Varying an antibody Fv against an actinomycete carrier domain

The target was a carrier domain-containing protein from Actinomycetes, or possibly one domain of it: MYEVLKDILVSELQVREEDVLPTATREEVGLDSLAVLELATALHERLGIEVQDYELLDAGTLADVARLIAERQPGG

The starting binder was an antibody Fv with a heavy chain (HC) and a light chain (LC): VH: DVQLQESGPSLVKPSQTLSLTCSVTGDSISSGVWSWIRKFPGNRLEYMGYVNPWGNTGYNPSLKSRISITRDTSKNQYYLDLNSVTTEDTATYYCANLALVYWGQGTLVTVSA VL: DIVLTQSPATLSVTPGNSVSLSCRASQSVHIILHWYQQKSHESPRLLIKARNRLMSGIPSRFSGSGSGTDFTLSINSVETEDFGMYFCQQSLNGQYTFGGGTKLEIK

Folding the sequences together gives this model.
């Protein structure tokens, strides 16, 4: 999950690859509320999962976001 | 490069099940999210639903009692089954990835007695 | 459901002139609005993603703008291959809906 998240952040949301670290917060990677909405849309398109923008806003780090994504997978 | 091709009958009788196949080449369907869209006479497009990498689906609420989307990763194909069709289901059916970047050519299905 | 209303239904233009196509959403979709072209007997082709991101291989005479409820696809100096149907589509919260289309035809 983390590698899919990283690819979306870098390729679609224009986050610098060197800034994408598991310990980084959304603020540290420059994700405002609009970018988080784009992230939720990209996760749906890439993985077919439904994650709300407010859930992504509430995650502490990118590792926490990856954990949230993994929990939304079937059987997970 | 990814290519999608719809196949199936062009004519289906009312009350039967419309069954279509999408054959995908150039990528494995096991890691993608794959969808069906239809275009009615008069150019109205309707999103129908998807199947994700774990085999789970998301359907348009207007269809969810009648629609089934499944896949066979060994054949690199995914399928549409639409139950209890009426003449209002006459449309061109497209397979596509969920991002709607890759589309098949479309297949016209007519529902007629 | 989010309804997308496209206008005009038909737009006649002489090649070389510029046009703007409108898409209005019944509620805000922020920037999560996309534009497709569909020519006769072809499948739809994604032109613009997320209001203004031009897809690879799409000519630079296409551009998109807008946010919230009002969106515009602009075509500078229309070429003969541009004639066909144009659709907007929103994907906010995974609830895909399409506009009714604008037909771009030769004047």
């Amino acid at each position: 999950m983390y590698e899919v998240l990283k690819d979306i952040l870098v390729s679609e949301l224009q986050v610098r690859e060197e800034d994408v670290l598991p310990t980084a917060t959304r603020e540290e990677v420059g994700l405002d509320s609009l970018a988080v909405l784009e992230l939720a849309t990209a996760l749906h398109e890439r993985l077919g999962i439904e994650v709300q923008d407010y859930e992504l806003l509430d995650a502490g780090t990118l590792a926490d976001v990856a954990r949230l994504i993994a929990e939304r997978q079937p059987g997970g | 490069d990814v290519q999608l091709q719809e196949s199936g009958p062009s004519l289906v009788k009312p009350s039967q099940t419309l069954s279509l196949t999408c054959s995908v080449t150039g990528d494995s369907i096991s890691s993608g999210v794959w969808s069906w869209i239809r275009k009615f006479p008069g150019n109205r497009l309707e999103y129908m639903g998807y199947v994700n990498p774990w085999g789970n689906t998301g359907y348009n609420p207007s269809l969810k009692s009648r629609i089934s989307i499944t896949r066979d990763t060994s054949k690199n194909q995914y399928y549409l089954d639409l139950n209890s069709v009426t003449t209002e289901d006459t449309a061109t059916y497209y397979c596509a990835n969920l991002a709607l970047v890759y589309w098949g050519q479309g297949t016209l299905v007519t529902v007629s007695a | 459901d989010i309804v997308l209303t496209q206008s005009p239904a038909t737009l006649s233009v002489t090649p070389g002139n510029s046009v703007s196509l409108s898409c209005r959403a019944s509620q805000s979709v922020h920037i999560i609005l996309h534009w497709y072209q569909q020519k006769s007997h072809e499948s739809p082709r994604l032109l613009i993603k997320a209001r203004n991101r031009l897809m690879s291989g799409i000519p630079s005479r296409f551009s998109g703008s807008g946010s919230g409820t009002d969106f515009t696809l602009s075509i500078n100096s229309v070429e003969t291959e541009d004639f066909g149907m144009y659709f907007c589509q929103q994907s906010l919260n995974g609830q895909y809906t399409f506009g009714g289309g604008t037909k771009l035809e030769i004047k």

Numbering is sequential along each chain, and residues without a chain label belong to the target. The site comprised a helical stretch from L34 to L47 and loops around G48 and P74. The LC lay against the helix, where LC K49 formed a salt bridge with E45, while the HC covered the helix end and the loops. All structures and binding effects here are model predictions, and experiments might show otherwise. Each variant was made from, and compared with, the best design so far, called the reference.

Per the model, HC P53L, HC L98N and LC I31H together probably enhanced recognition of the target. HC L53 packed against L47, which the proline had only grazed. HC N98 replaced leucine's packing on H44 and E45 with hydrogen bonds to the backbone and side chain of H44. LC H31 still lay against L34 and E38 but also hydrogen-bonded to the latter. Each side chain seemed better matched to its partner, though none was tested alone. This variant became the reference.

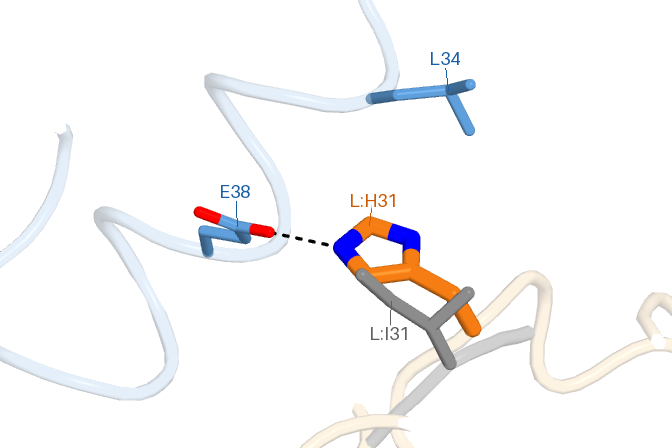
LC I31H is shown with the old side chain gray, the new one orange, and target L34 and E38 blue. Only one of the repeated predictions is pictured each time, with dashes for its possible hydrogen bonds; the text follows the consensus of the predictions, so the two can differ.

Combining HC L53F with LC Y96V was a large predicted loss for binding, and no reliable pose emerged. In the reference, HC L53 rested on L47, and LC Y96 both packed against and hydrogen-bonded to H44. Valine lacks tyrosine's reach and hydroxyl, while phenylalanine may have crowded L47.

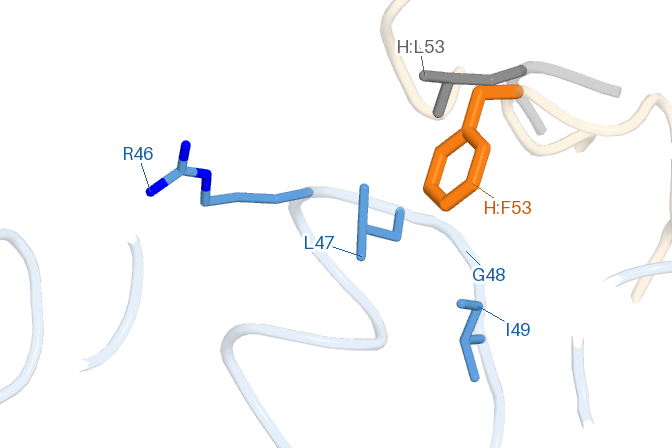
HC L53F is overlaid on the reference pose beside target R46 to I49.

Under the variant carrying HC N52L, LC R53L and LC L92V, the modelled interaction was strongly disfavoured, and the binder could not be placed with confidence. LC R53 had only brushed E12, and LC L92 had rested on L37. HC N52 had hydrogen-bonded to the backbone of G48, which a leucine side chain cannot do, making that mutation a plausible cause.

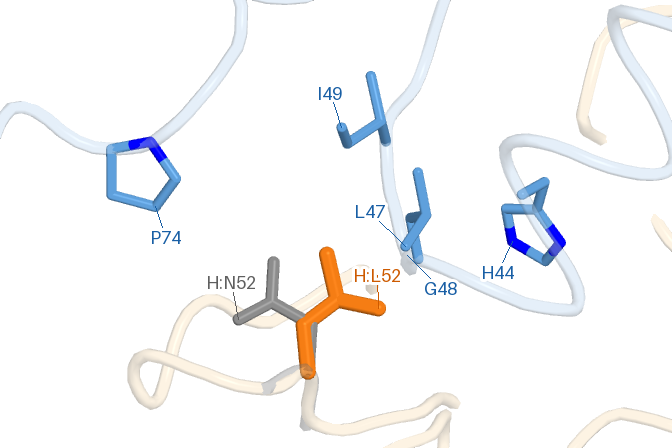
HC N52L is overlaid on the reference pose near target H44, G48 and P74.

With HC W54S and LC I32V introduced, the predicted affinity fell sharply, leaving the pose uncertain. HC W54 had spread across I49, Q73 and P74, and LC I32 had met L37 and E38. Both replacements were smaller and presumably buried less of the target, especially where serine replaced the broad indole ring.

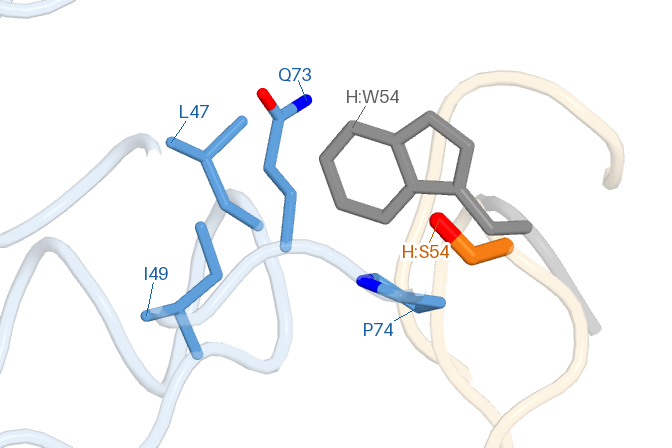
HC W54S is overlaid on the reference pose among target L47, I49, Q73 and P74.

For this binder, HC W54Q with LC G94L greatly hindered computed binding and gave no dependable structure. Glutamine, though longer than serine, also lacks an aromatic face to lay against the target loops. LC G94 had sat at the edge of H44, where leucine might have clashed or strained the binder's loop.

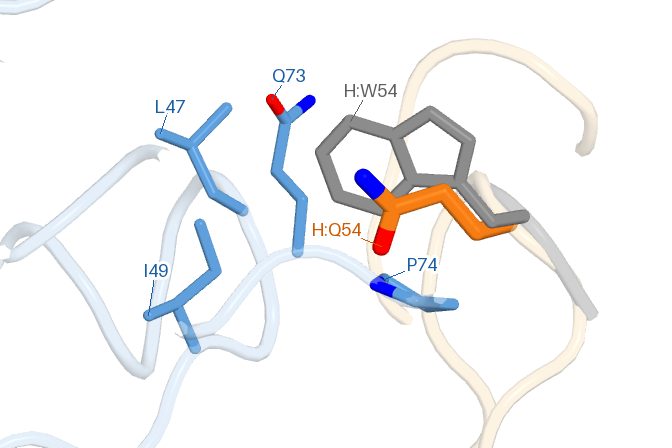
HC W54Q is overlaid on the reference pose among target L47, I49, Q73 and P74.

The binder bearing LC S91A and LC L92I was predicted to engage the target more tightly than the reference did. LC S91 had scarcely reached T41 and E45, whereas LC A91 hydrogen-bonded to T41 through its own backbone. LC I92 kept the nonpolar contact with L37. The loop may have settled more favourably against the helix, although HC V33 lost R46, HC W54 lost P74, and LC Y96 lost its hydrogen bond to H44. Both mutations were carried forward.

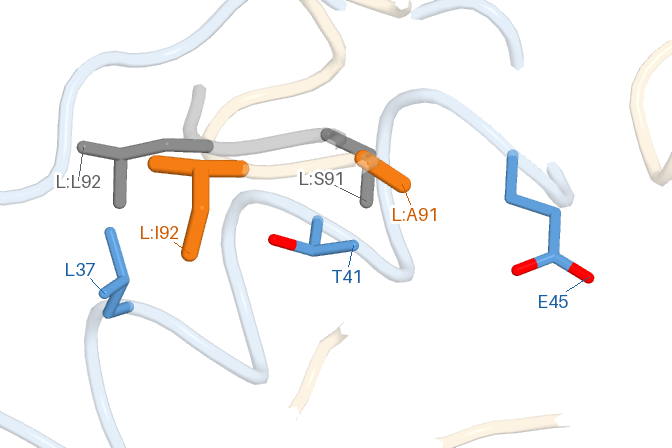
LC S91A and LC L92I are shown with target L37, T41 and E45.

According to the model, LC I92Y with LC Y96E probably impaired recognition severely, and no clear binding mode remained. LC Y96 had still packed against H44. Glutamate removed that ring and may have brought a negative charge too near E45, while tyrosine may have been too bulky for the place of LC I92 beside L37.

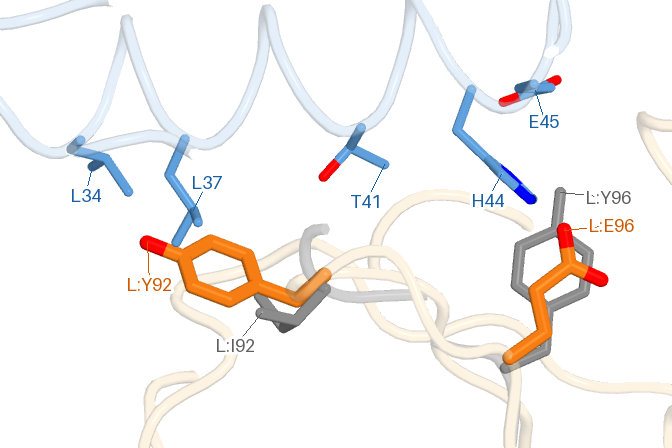
LC I92Y and LC Y96E are overlaid on the reference pose near target L37, T41, H44 and E45.

The pairing of HC V33P and LC H31I was a major computed loss for binding, with no trustworthy pose. HC V33 had lain against L47 and G48, and LC H31 had hydrogen-bonded to E38. Isoleucine could not supply that bond, and proline could have altered the HC loop, but the comparison did not separate these effects.

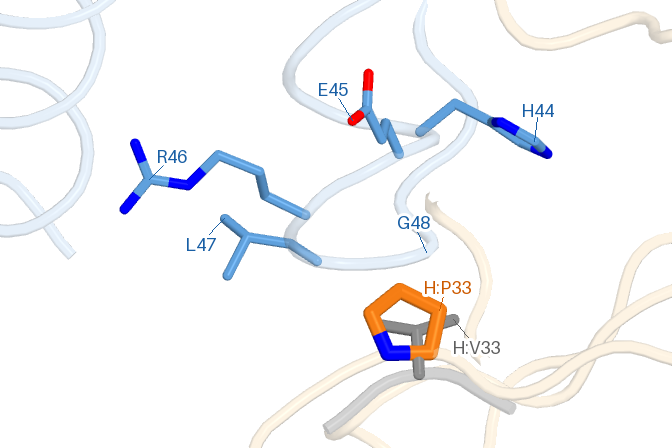
HC V33P is overlaid on the reference pose beside target H44 to G48.

Under the HC N56G and LC N93M variant, interaction with the target was predicted to be favoured. LC M93 retained a hydrogen bond from its backbone to T41, and its long, flexible side chain reached L37, A40, Q52 and D53. HC G56 gave up most of asparagine's contact with P74, and the backbone of LC G94 lost a hydrogen bond to H44. The added packing may have outweighed these losses, or glycine may have eased the HC loop. This became the new reference.

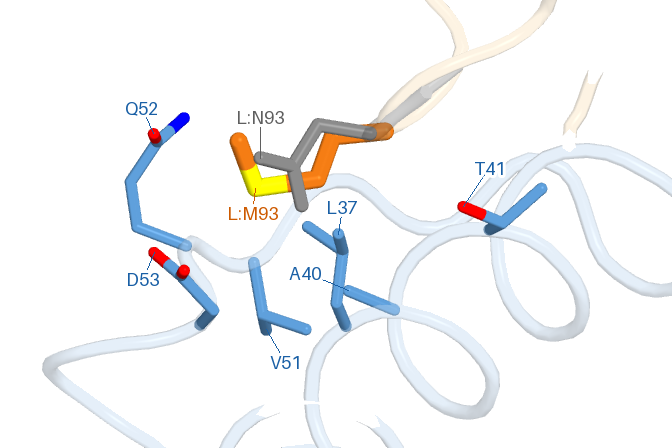
LC N93M is shown with target L37, A40, T41, Q52 and D53.

With HC Y50F, HC L53N and LC I32M in place, the computed affinity fell. HC F50 preserved the packing on H44, G48 and E50 but, lacking a hydroxyl, lost the hydrogen bonds to E50 and the G48 backbone. Polar HC N53 no longer held L47. LC M32 added E38 to its neighbours L37 and T41, yet HC N52 stopped packing on G48, as did LC H30 on L37. The HC mutations offered the likelier explanation.

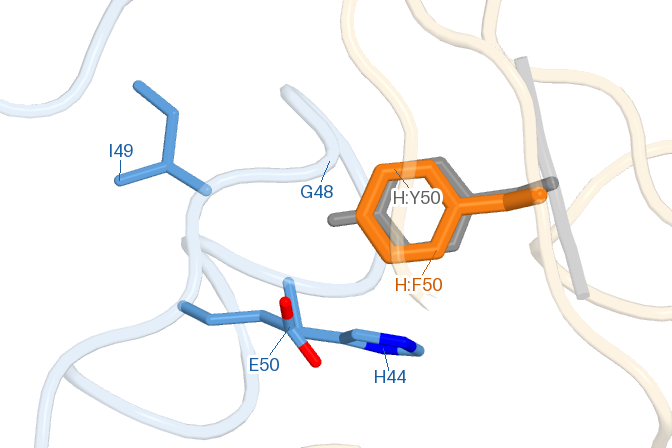
HC Y50F is shown with target H44, G48, I49 and E50.

For this binder, HC V33P with LC G94P helped predicted binding. HC P33 added R46 to the contacts with L47 and G48, and LC P94 packed against H44 and E50, where glycine had merely skimmed H44. Elsewhere, HC N52 gained a hydrogen bond to the Q73 backbone, and HC T57 paired backbone to backbone with P74 and G76, although HC A99 lost E45 and LC M93 lost L37 and A40. The prolines may have stiffened their loops in suitable shapes, and both were kept. The earlier setback with HC V33P therefore probably reflected its partner mutation or the different background.

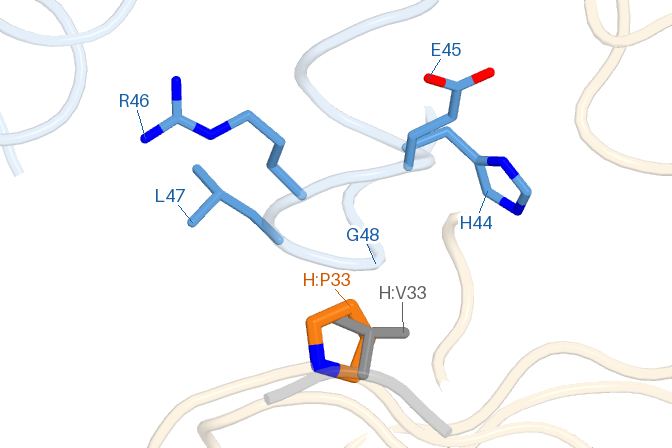
HC V33P is shown beside target H44 to G48.

The binder bearing HC P33V and LC P94S engaged the target less tightly than the reference did in the model. LC S94 still met H44 and E50, but HC V33 lost R46, and the newly acquired bonds to Q73, P74 and G76 disappeared. Contacts gained by HC Y47 with H44 and HC A99 with E45 apparently did not compensate. This suggested that one or both prolines helped position the HC against the target's terminal loop.

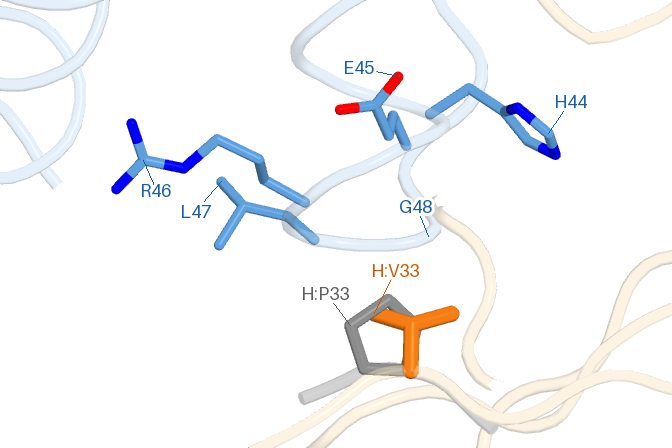
HC P33V is shown beside target H44 to G48.

Per the model, HC P33Q with HC G56I probably impaired recognition greatly. HC Q33 hydrogen-bonded to the R46 backbone but left G48, while HC I56 packed against P74 and LC K49 gained a salt bridge with E12. Meanwhile HC N52 lost its bond to Q73, HC T57 its bond to P74, and HC W54 its contact with L47. The larger side chains may have displaced their neighbours in making contacts of their own.

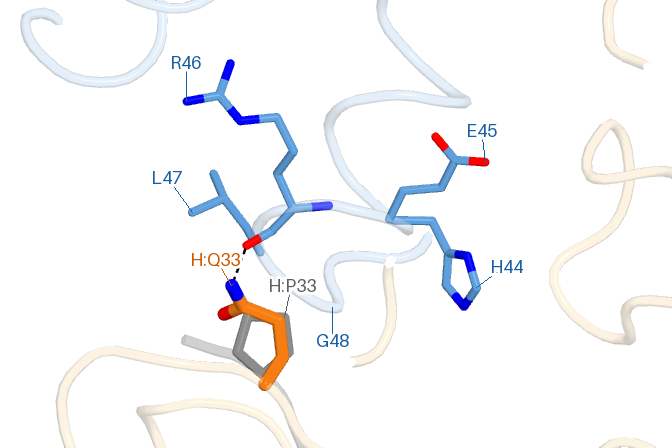
HC P33Q is shown beside target H44 to G48.

HC T57K with HC N98H was a large loss for modelled binding. HC K57 only grazed P74, without threonine's backbone pairing to P74 and G76. HC H98 kept the bond to the H44 backbone, added one to its side chain and packed against H44 and E45, but LC Y96 lost the hydrogen bond it had regained with H44. Threonine's branched side chain may have supported the extended backbone needed for pairing.

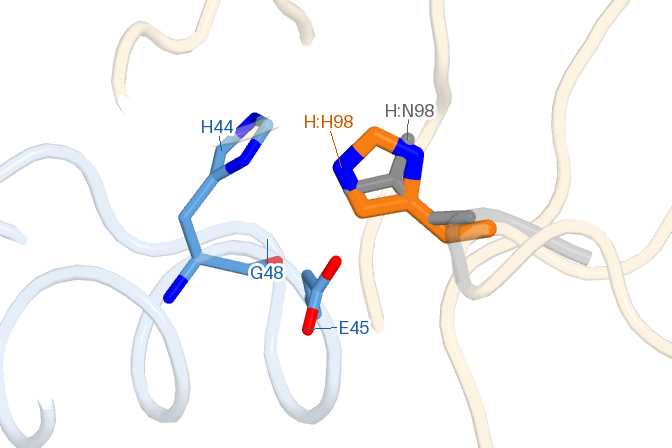
HC N98H is shown with target H44, E45 and G48.

Under the HC G58T and HC N98K variant, the predicted interaction was heavily disfavoured. HC T58 hydrogen-bonded to E50, which glycine had hardly reached, and HC K98 lay against E45 instead of bonding to the H44 backbone. The pose shifted, costing HC Y50 its packing on H44 and E50, and HC N52 its bond to G48. Lysine might seem suited to a nearby glutamate, but either enlarged side chain could have pushed the binder out of register.

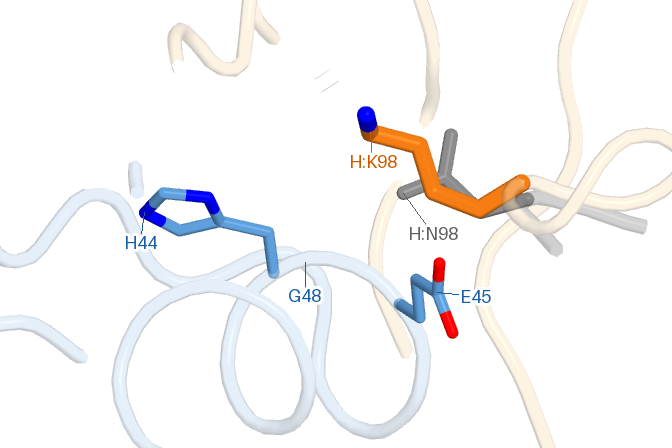
HC N98K is shown with target H44, E45 and G48.

With HC Y50G and LC A91S introduced, the expected affinity fell steeply, and the complex had no well-defined pose. LC A91 had by then been only marginally in touch with T41 and E45, and earlier references had tolerated serine there. The likelier cause was removal of HC Y50, with its packing on H44, G48 and E50 and its hydrogen bonds.

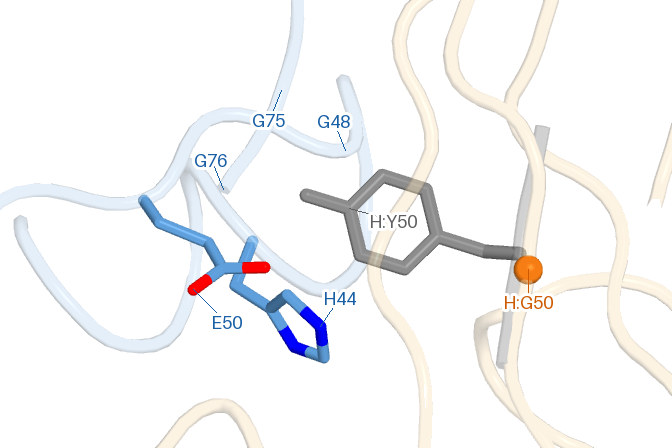
HC Y50G is overlaid on the reference pose near target H44, G48 and E50.

The best design was thus the variant that introduced HC V33P with LC G94P. It also carried HC P53L, HC N56G, HC L98N, LC I31H, LC S91A, LC L92I and LC N93M, and it was predicted to bind far better than the starting Fv.

Its sequence was: VH: DVQLQESGPSLVKPSQTLSLTCSVTGDSISSGPWSWIRKFPGNRLEYMGYVNLWGGTGYNPSLKSRISITRDTSKNQYYLDLNSVTTEDTATYYCANNALVYWGQGTLVTVSA VL: DIVLTQSPATLSVTPGNSVSLSCRASQSVHHILHWYQQKSHESPRLLIKARNRLMSGIPSRFSGSGSGTDFTLSINSVETEDFGMYFCQQAIMPQYTFGGGTKLEIK

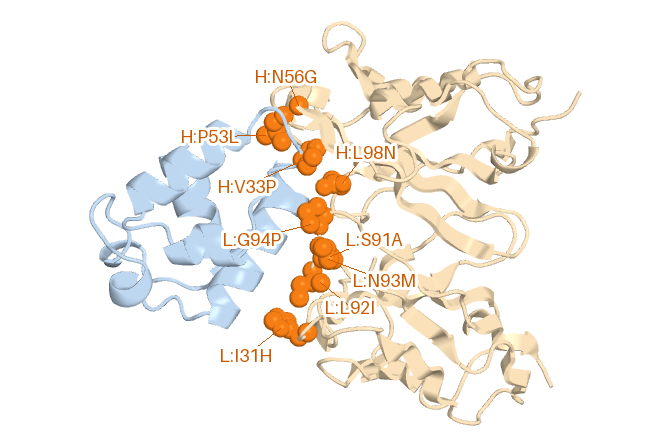
The final complex is shown with the target pale blue, the binder pale orange, and side chains that differ from the start as orange spheres.

Because mutations always came in groups, the preferences at single positions remained inferences. Around the helix end and the loops, the predictions favoured a ring with a hydroxyl at HC 50, a small hydrogen-bonding amide at HC 52 and HC 98, leucine at HC 53 against L47, and a broad aromatic at HC 54. Along the helix, they favoured histidine at LC 31 for E38, aliphatic side chains at LC 32 and LC 92 for T41 and L37, and tyrosine at LC 96 for H44, with LC H34 and LC K49 supplying polar partners for E45.

Loop shape appeared to matter as well. The predictions favoured prolines at HC 33 and LC 94, alanine at LC 91, and glycines flanking HC T57, whose backbone paired with the target's tail. They argued against stripping away the interface aromatics, replacing hydrogen-bonding groups with nonpolar ones, or adding bulk at HC 33, HC 56 to 58 and HC 98, where new local contacts came with the loss of hydrogen bonds to the target's backbone.